# Swapping residues in an antibody against an ArsR-type protein

The target is an HTH arsR-type domain-containing protein from Alphaproteobacteria.

Target sequence: MGCRPSMGSSMQPITPLWEAAEATSVKLRAYAQRQRLMILINLLHGELSVHQLDDATHIGQPALSQQLAMLRSAQLVDSRREAKHVIYSLANDEVRNCVKQIETMFFTA

Starting antibody Fv, numbered sequentially along each chain: VH: EVQLLESGGGLVQPGGSLRLSCAASGLTFSKYMTTWVRQAPGKGLEWVSGISSRSGDTYYADSVKGRFTISRDNSKNTLYLQMNSLRAEDTAVYYCAKALYAQSPLDYWGQGTLVTVSS VL: DIQMTQSPSSLSASVGDRVTITCRSSQGGKNSLAWYQQKPEKAPQSLIYAGDILQSGVPSRFSGSGSGTDFTLTISNLQPEDFATYYCQQSKNGLRTFGGGTKVEIK

Co-folded model of the target and the binder:
Amino acid sequence: MGCRPSMGSSMQPITPLWEAAEATSVKLRAYAQRQRLMILINLLHGELSVHQLDDATHIGQPALSQQLAMLRSAQLVDSRREAKHVIYSLANDEVRNCVKQIETMFFTA
Amino acid sequence: EVQLLESGGGLVQPGGSLRLSCAASGLTFSKYMTTWVRQAPGKGLEWVSGISSRSGDTYYADSVKGRFTISRDNSKNTLYLQMNSLRAEDTAVYYCAKALYAQSPLDYWGQGTLVTVSS
Amino acid sequence: DIQMTQSPSSLSASVGDRVTITCRSSQGGKNSLAWYQQKPEKAPQSLIYAGDILQSGVPSRFSGSGSGTDFTLTISNLQPEDFATYYCQQSKNGLRTFGGGTKVEIK
């Protein structure tokens, strides 16, 4: 249940294993960047507006918008408009479980 | 080592004012969401107010809006709570606390300072 | 303000028991839902965050569960040091609200 895609128990024969590993590698690279990890860890603790994310991460613009766009494109976050704010959240439980595992396994400080 | 130390509590009459302070060591307040939480004698916890890390946006429980003002002096690394128009129901131990991330749990708490509002 | 209902307000249990504390939150969801333990005359300590993630150093006999509006703290194999008051806490949009607390007492 950790960081793996939810594809079911009979994912592939040996050749499909190579393809699944490549697809998984692309997805994992979307997580593996300092600013994106900072965004994802903050969203593990609840949804935030763009302003709140900037406040918490100190990333600044335009870099914050660029990282959020990359996270949206990788389907790691969703956004919605709530009144005059855009609110970001982790895309689904699969992503939440992956971020949770990253935090518990690697964020030791 | 992180330590939070509240001061400024005491006895005050209804309608009076009091300012609480929370001095921090081992951390820089402006990097964290910081809050005041109170607990009336024999009662549960009540969140009172918070201030965001960098932007300084302020937030208040409905029970204190218009009467209490949270602020932070970054040069002194100190969090304040200005309490005006005090009522008997404001009697409580007041804690300062901080969260690591914007909506994460309050992971460091001070020891508290007692405010008593009575005639 | 976020509306929080925590139950029961108190319970009596013996060492070794399994106890369950529930929290209902009007908004905010699982990711900003936390549980705290408070012993007499002490400040609270964080136990669980994001609904089900244990804080470092918290024994595995503590667990959190739930989603949407309904959340549960479970203590299995209750130990003498677990007799304390427990609070849930929800956050949204800069606001925080504690549940009313549950005092767990020795029977």

All structures and binding changes here are computed predictions, not measurements.

## Trial 1

Q: Heavy-chain Ser104 rests against target His45. Is predicted binding lost with Ser104Gly?

A: Yes, predicted binding declines. The variant cannot be placed reliably, but the serine's small contact may matter here. The starting antibody remains the working design, which changes only when a swap improves on it.

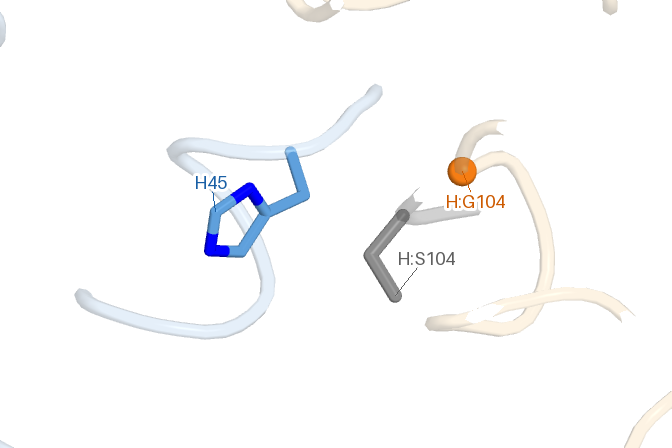
Heavy-chain Ser104Gly beside target His45, with the old side chain gray, the new one orange and the target blue. Throughout, dashed lines are the polar contacts of just the one model drawn; some don't hold up in repeat predictions, and the text doesn't count them.

## Trial 2

Q: Light-chain Tyr49, in the framework, lies against target His45 and Glu103 and hydrogen-bonds to the latter. Does Tyr49Phe favour or disfavour binding?

A: It strongly disfavours predicted binding, and no dependable bound structure emerges. Phenylalanine lacks only the hydroxyl, suggesting that the polar link to Glu103 is important.

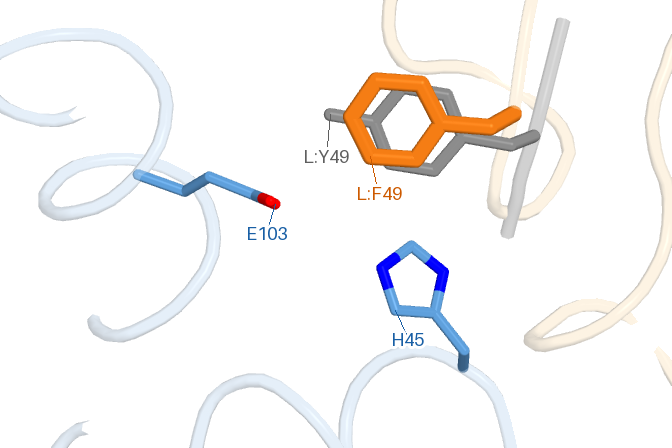
Light-chain Tyr49Phe with target His45 and Glu103.

## Trial 3

Q: Light-chain Asp52, in CDR-L2, forms salt bridges with target Arg96 and Lys100. Is Asp52Asn likely to reinforce the interaction?

A: No, it is predicted to undermine it severely. The new contacts are uncertain, but asparagine keeps the size and drops the charge, which these basic target residues probably need.

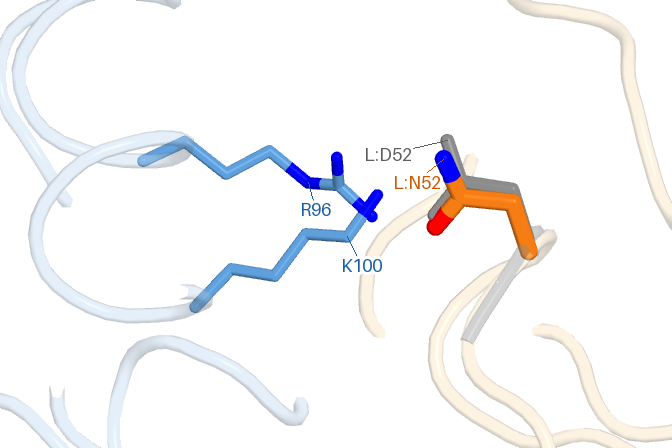
Light-chain Asp52Asn, overlaid on the earlier pose, with target Arg96 and Lys100.

## Trial 4

Q: Light-chain Asn31, in CDR-L1, touches target Leu44 and His45 and hydrogen-bonds to target Arg96. Is predicted binding lost with Asn31Leu?

A: Yes, predicted binding falls sharply, leaving the arrangement unclear. Leucine's side chain cannot hydrogen-bond to Arg96, a plausible cause.

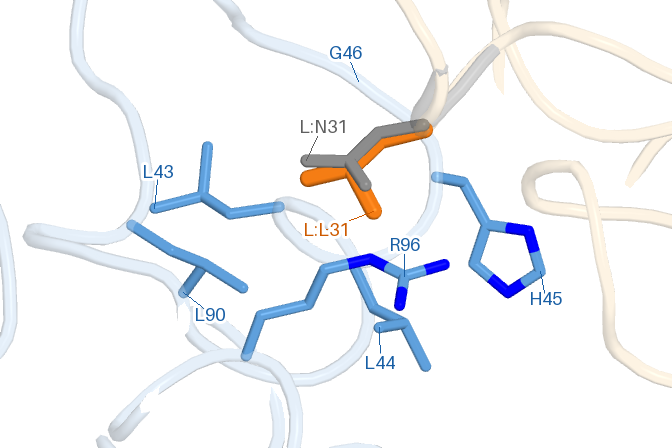
Light-chain Asn31Leu, overlaid on the earlier pose, with target Leu44, His45 and Arg96.

## Trial 5

Q: Does light-chain Asn31Thr, replacing that same partner of target Leu44, His45 and Arg96, favour or disfavour binding?

A: It disfavours predicted binding, though less than leucine does. The geometry is again uncertain. Threonine is polar, but may lack asparagine's reach toward Arg96.

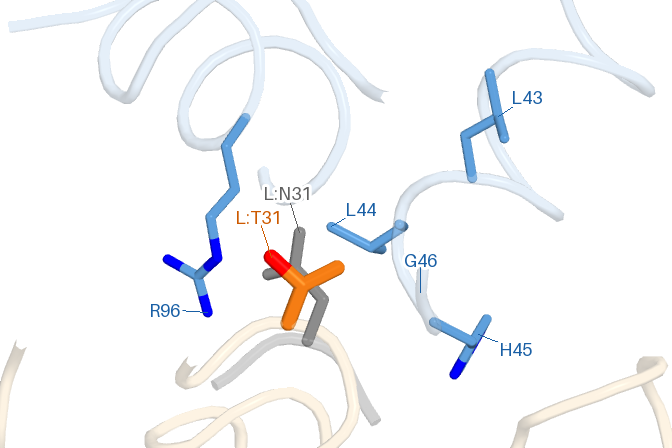
Light-chain Asn31Thr with target Leu44, His45 and Arg96.

## Trial 6

Q: Light-chain Asn93, in CDR-L3, only grazes target Gln52. Is Asn93Lys likely to reinforce the interaction?

A: No, the predicted interaction is greatly undermined. There is no trustworthy structure, and the faint original contact does not explain so large a drop.

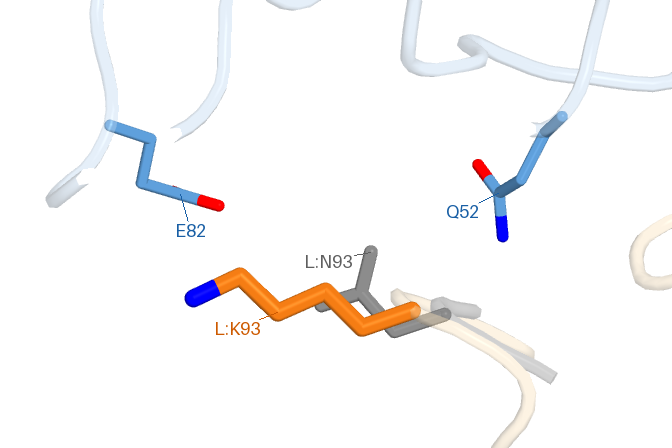
Light-chain Asn93Lys with target Gln52 and Glu82.

## Trial 7

Q: Heavy-chain Ser53, in CDR-H2, hydrogen-bonds to target Asp55 through both backbone and side chain. Is predicted binding lost with Ser53Arg?

A: Yes, predicted binding declines steeply, with no clear placement on the target. Arginine complements aspartate in charge, but is probably too bulky for these close-range bonds.

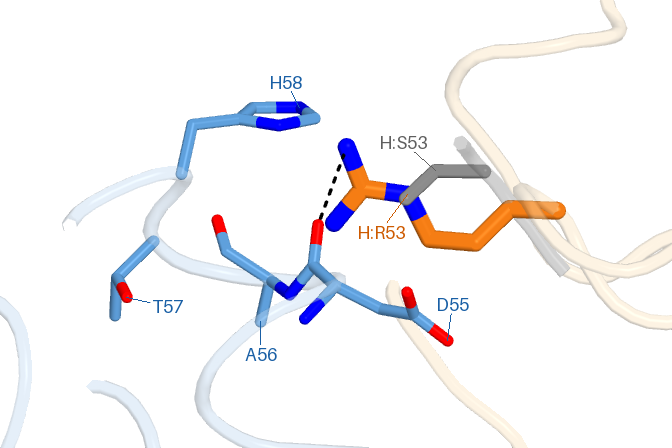
Heavy-chain Ser53Arg with target Asp55, Ala56, Thr57 and His58.

## Trial 8

Q: Light-chain Gly94, in CDR-L3, scarcely reaches target Gln52. Does Gly94Leu favour or disfavour binding?

A: It favours predicted binding and enters the working design. Leucine settles against Gln52, and light-chain Asn93 gains a hydrogen bond to that residue. This apparently outweighs losing a bond from heavy-chain Ser53 to target Asp55 and the salt bridge from light-chain Asp52 to target Lys100.

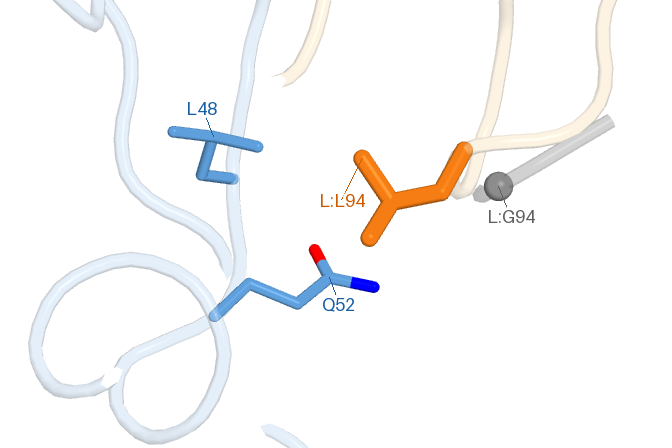
Light-chain Gly94Leu with target Leu48 and Gln52.

## Trial 9

Q: Light-chain Leu94 now sits against target Gln52. Is Leu94Val likely to reinforce the interaction?

A: No, it is expected to weaken it greatly, and the complex is no longer modelled reliably. Valine is also hydrophobic, so leucine's longer reach or different branching probably matters.

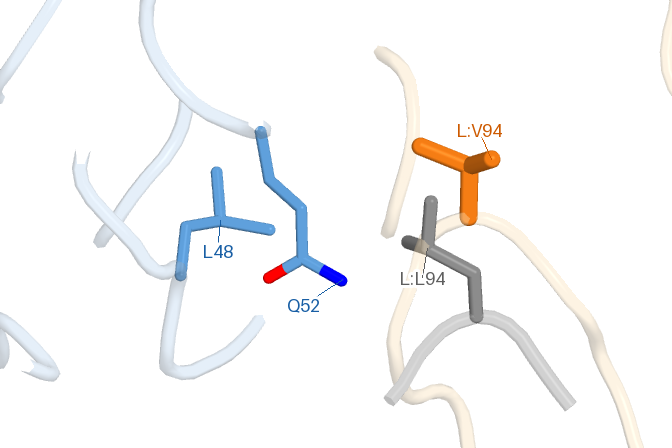
Light-chain Leu94Val with target Leu48 and Gln52.

## Trial 10

Q: Light-chain Lys30, in CDR-L1, lies against target Arg96 although both are positive. Is predicted binding lost with Lys30Leu?

A: Yes, predicted binding declines. Leucine makes no lasting target contact, and light-chain Asn31 loses its bond to Arg96, although light-chain Asp52 regains target Lys100. The lysine's packing may be worth more than its repulsion costs.

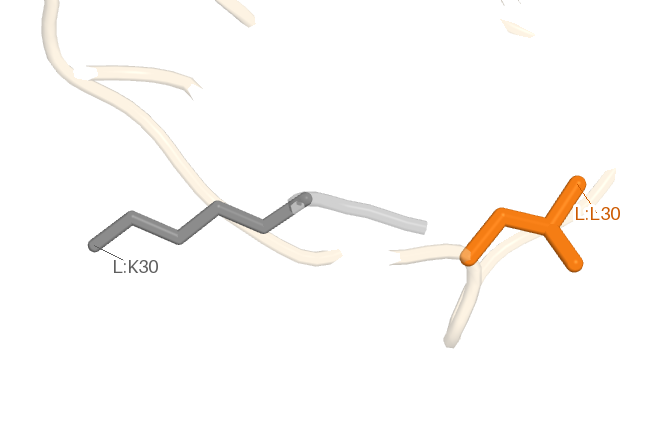
Light-chain Lys30Leu, with the earlier binder overlaid on the new pose.

## Trial 11

Q: Heavy-chain Ser53 still hydrogen-bonds to target Asp55 through its backbone and hydroxyl. Does Ser53Gly favour or disfavour binding?

A: It disfavours predicted binding. Glycine hardly meets Asp55, and light-chain Asn93 loses its bond to target Gln52, though the bridge to target Lys100 returns. Together with the arginine result, this suggests a need for a small hydrogen-bonding side chain.

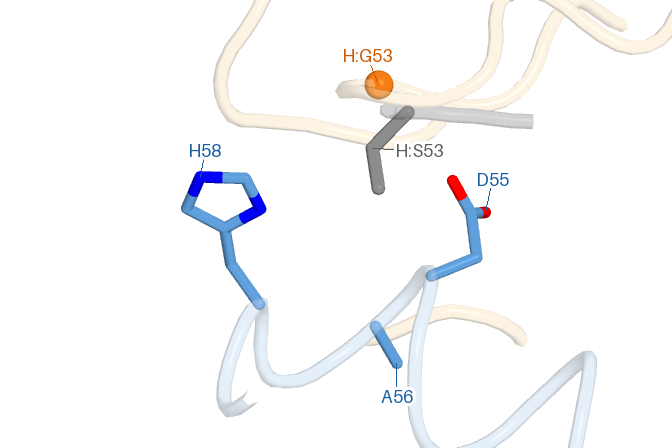
Heavy-chain Ser53Gly with target Asp55, Ala56 and His58.

## Trial 12

Q: Light-chain Tyr49 contacts target His45 and hydrogen-bonds to target Glu103. Is Tyr49Arg likely to reinforce the interaction?

A: Yes, it is predicted to reinforce it, and the swap is kept. Arginine forms a salt bridge with Glu103 and both touches and hydrogen-bonds to His45. Light-chain Asn31 also packs against His45, and light-chain Asp52 regains its bridge to target Lys100. Arginine seems to strengthen the polar link that phenylalanine cannot make.

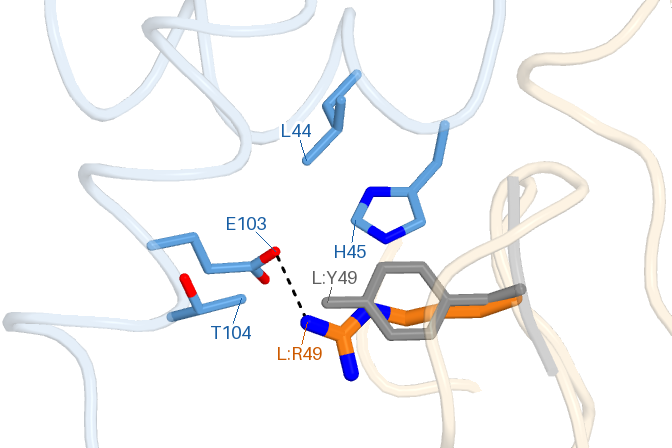
Light-chain Tyr49Arg with target Leu44, His45, Glu103 and Thr104.

## Trial 13

Q: Heavy-chain Ser104 still rests against target His45, now in a design carrying light-chain Leu94 and Arg49. Is predicted binding lost with Ser104Gly?

A: No, predicted binding improves, and glycine joins the working design. It only brushes His45, but heavy-chain Tyr101 gains a hydrogen bond to target Glu103, and heavy-chain Arg54 a salt bridge to target Asp54. The reversal from trial 1 shows that context matters. Perhaps light-chain Arg49 now holds His45 well enough to make the serine dispensable, though no variant isolates this.

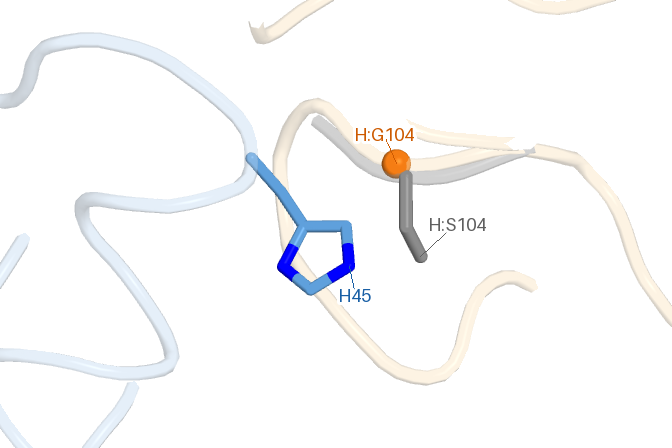
Heavy-chain Ser104Gly with target His45.

## Trial 14

Q: Light-chain Ser32, in CDR-L1, lightly touches target His45 and Gly46. Does Ser32Tyr favour or disfavour binding?

A: It strongly disfavours predicted binding. Tyrosine lies against Gly46 and hydrogen-bonds to the backbone of target Glu47, so the contacts do not explain the loss. Its bulk may fit poorly beside this target loop.

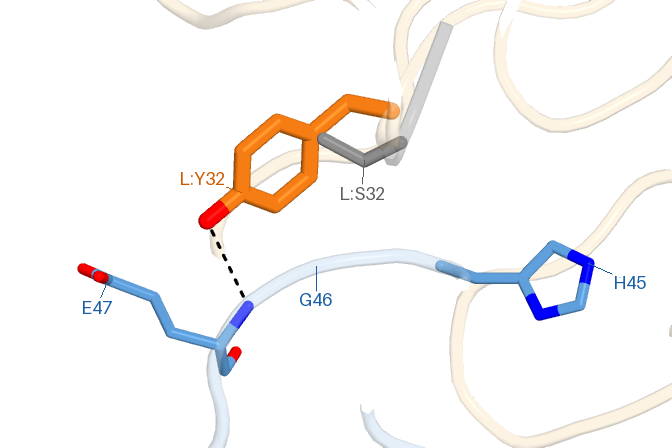
Light-chain Ser32Tyr with target His45, Gly46 and Glu47.

## Trial 15

Q: Heavy-chain Ser55, in CDR-H2, hydrogen-bonds to target Asp55 through backbone and side chain. Is Ser55Tyr likely to reinforce the interaction?

A: Yes, the modelled interaction is reinforced, and the swap is carried forward. Tyrosine keeps the backbone bond, spreads across target His51, Asp54 and Asp55, and hydrogen-bonds to Asp54. Around target Asp55, heavy-chain Arg54 gains a backbone bond, heavy-chain Ser53 loses its side-chain bonds, and heavy-chain Asp57 brings a like charge close. Broader coverage of the helix probably outweighs those costs.

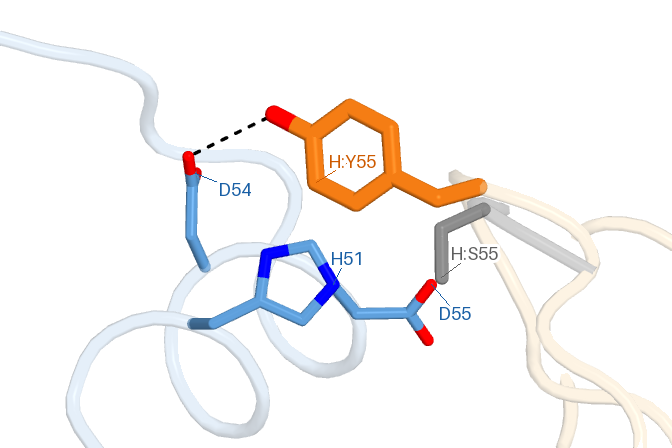
Heavy-chain Ser55Tyr with target His51, Asp54 and Asp55.

## Trial 16

Q: Heavy-chain Tyr101, in CDR-H3, leans on target Ile41 and His45 and hydrogen-bonds to target Glu103. Is predicted binding lost with Tyr101Trp?

A: No, predicted binding is roughly preserved, and the working design keeps tyrosine. Tryptophan adds contacts with target Met38, Asn42 and Phe107 but gives up the hydrogen bond, apparently an even trade.

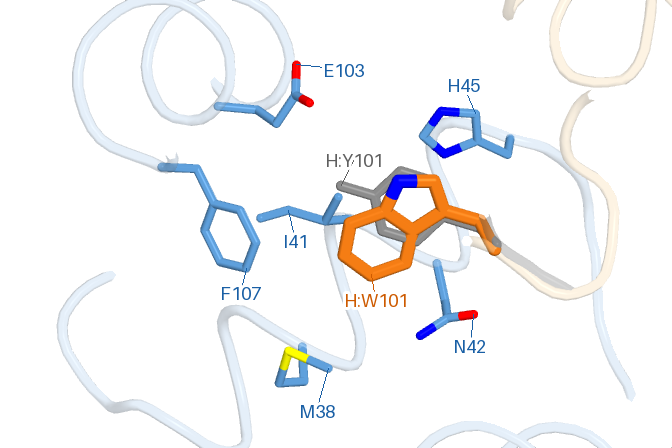
Heavy-chain Tyr101Trp with target Met38, Ile41, Asn42, His45, Glu103 and Phe107.

## Trial 17

Q: Light-chain Ser32 skims target His45 and Gly46. Does Ser32Leu favour or disfavour binding?

A: It disfavours predicted binding, so serine stays. Leucine presses against Gly46, as tyrosine does, with a smaller penalty. Both results suggest that a small residue suits this spot.

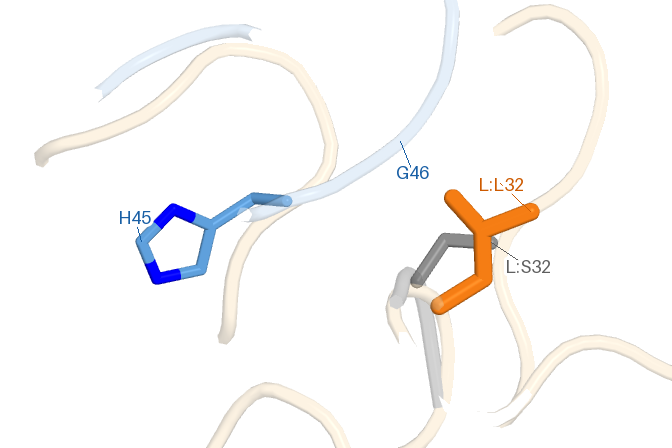
Light-chain Ser32Leu with target His45 and Gly46.

## What this target wants

The best design carries light-chain Gly94Leu and Tyr49Arg with heavy-chain Ser104Gly and Ser55Tyr. It is predicted to bind far better than the starting antibody, with a confidently modelled interface.

Final sequence: VH: EVQLLESGGGLVQPGGSLRLSCAASGLTFSKYMTTWVRQAPGKGLEWVSGISSRYGDTYYADSVKGRFTISRDNSKNTLYLQMNSLRAEDTAVYYCAKALYAQGPLDYWGQGTLVTVSS VL: DIQMTQSPSSLSASVGDRVTITCRSSQGGKNSLAWYQQKPEKAPQSLIRAGDILQSGVPSRFSGSGSGTDFTLTISNLQPEDFATYYCQQSKNLLRTFGGGTKVEIK

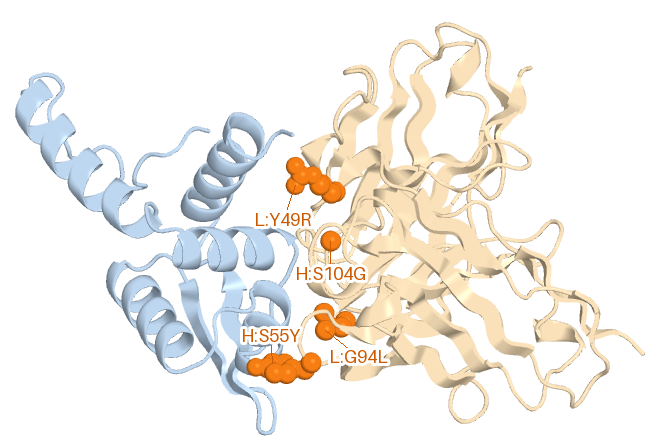
The whole final complex, with the target pale blue, the binder pale orange and the changed side chains as orange spheres.

Along the target helix bearing Arg96, Lys100 and Glu103, the predictions favour complementary charges: light-chain Asp52 for the basic pair and light-chain Arg49 for the glutamate. They also favour keeping light-chain Asn31 and Lys30 against target Arg96.

Around target His51 to Asp55, they favour side chains with enough reach to cover the helix, namely heavy-chain Tyr55 and light-chain Leu94, alongside small, polar heavy-chain Ser53 and light-chain Asn93. Near target His45, tyrosine and tryptophan serve about equally at heavy-chain 101, while glycine at heavy-chain 104 helps only in the design with both light-chain swaps.

The predictions argue against removing the light chain's polar links at 31, 49 and 52, adding bulk at light-chain 32, and placing long basic residues at heavy-chain 53 or light-chain 93. Extra contacts alone do not ensure better predicted binding.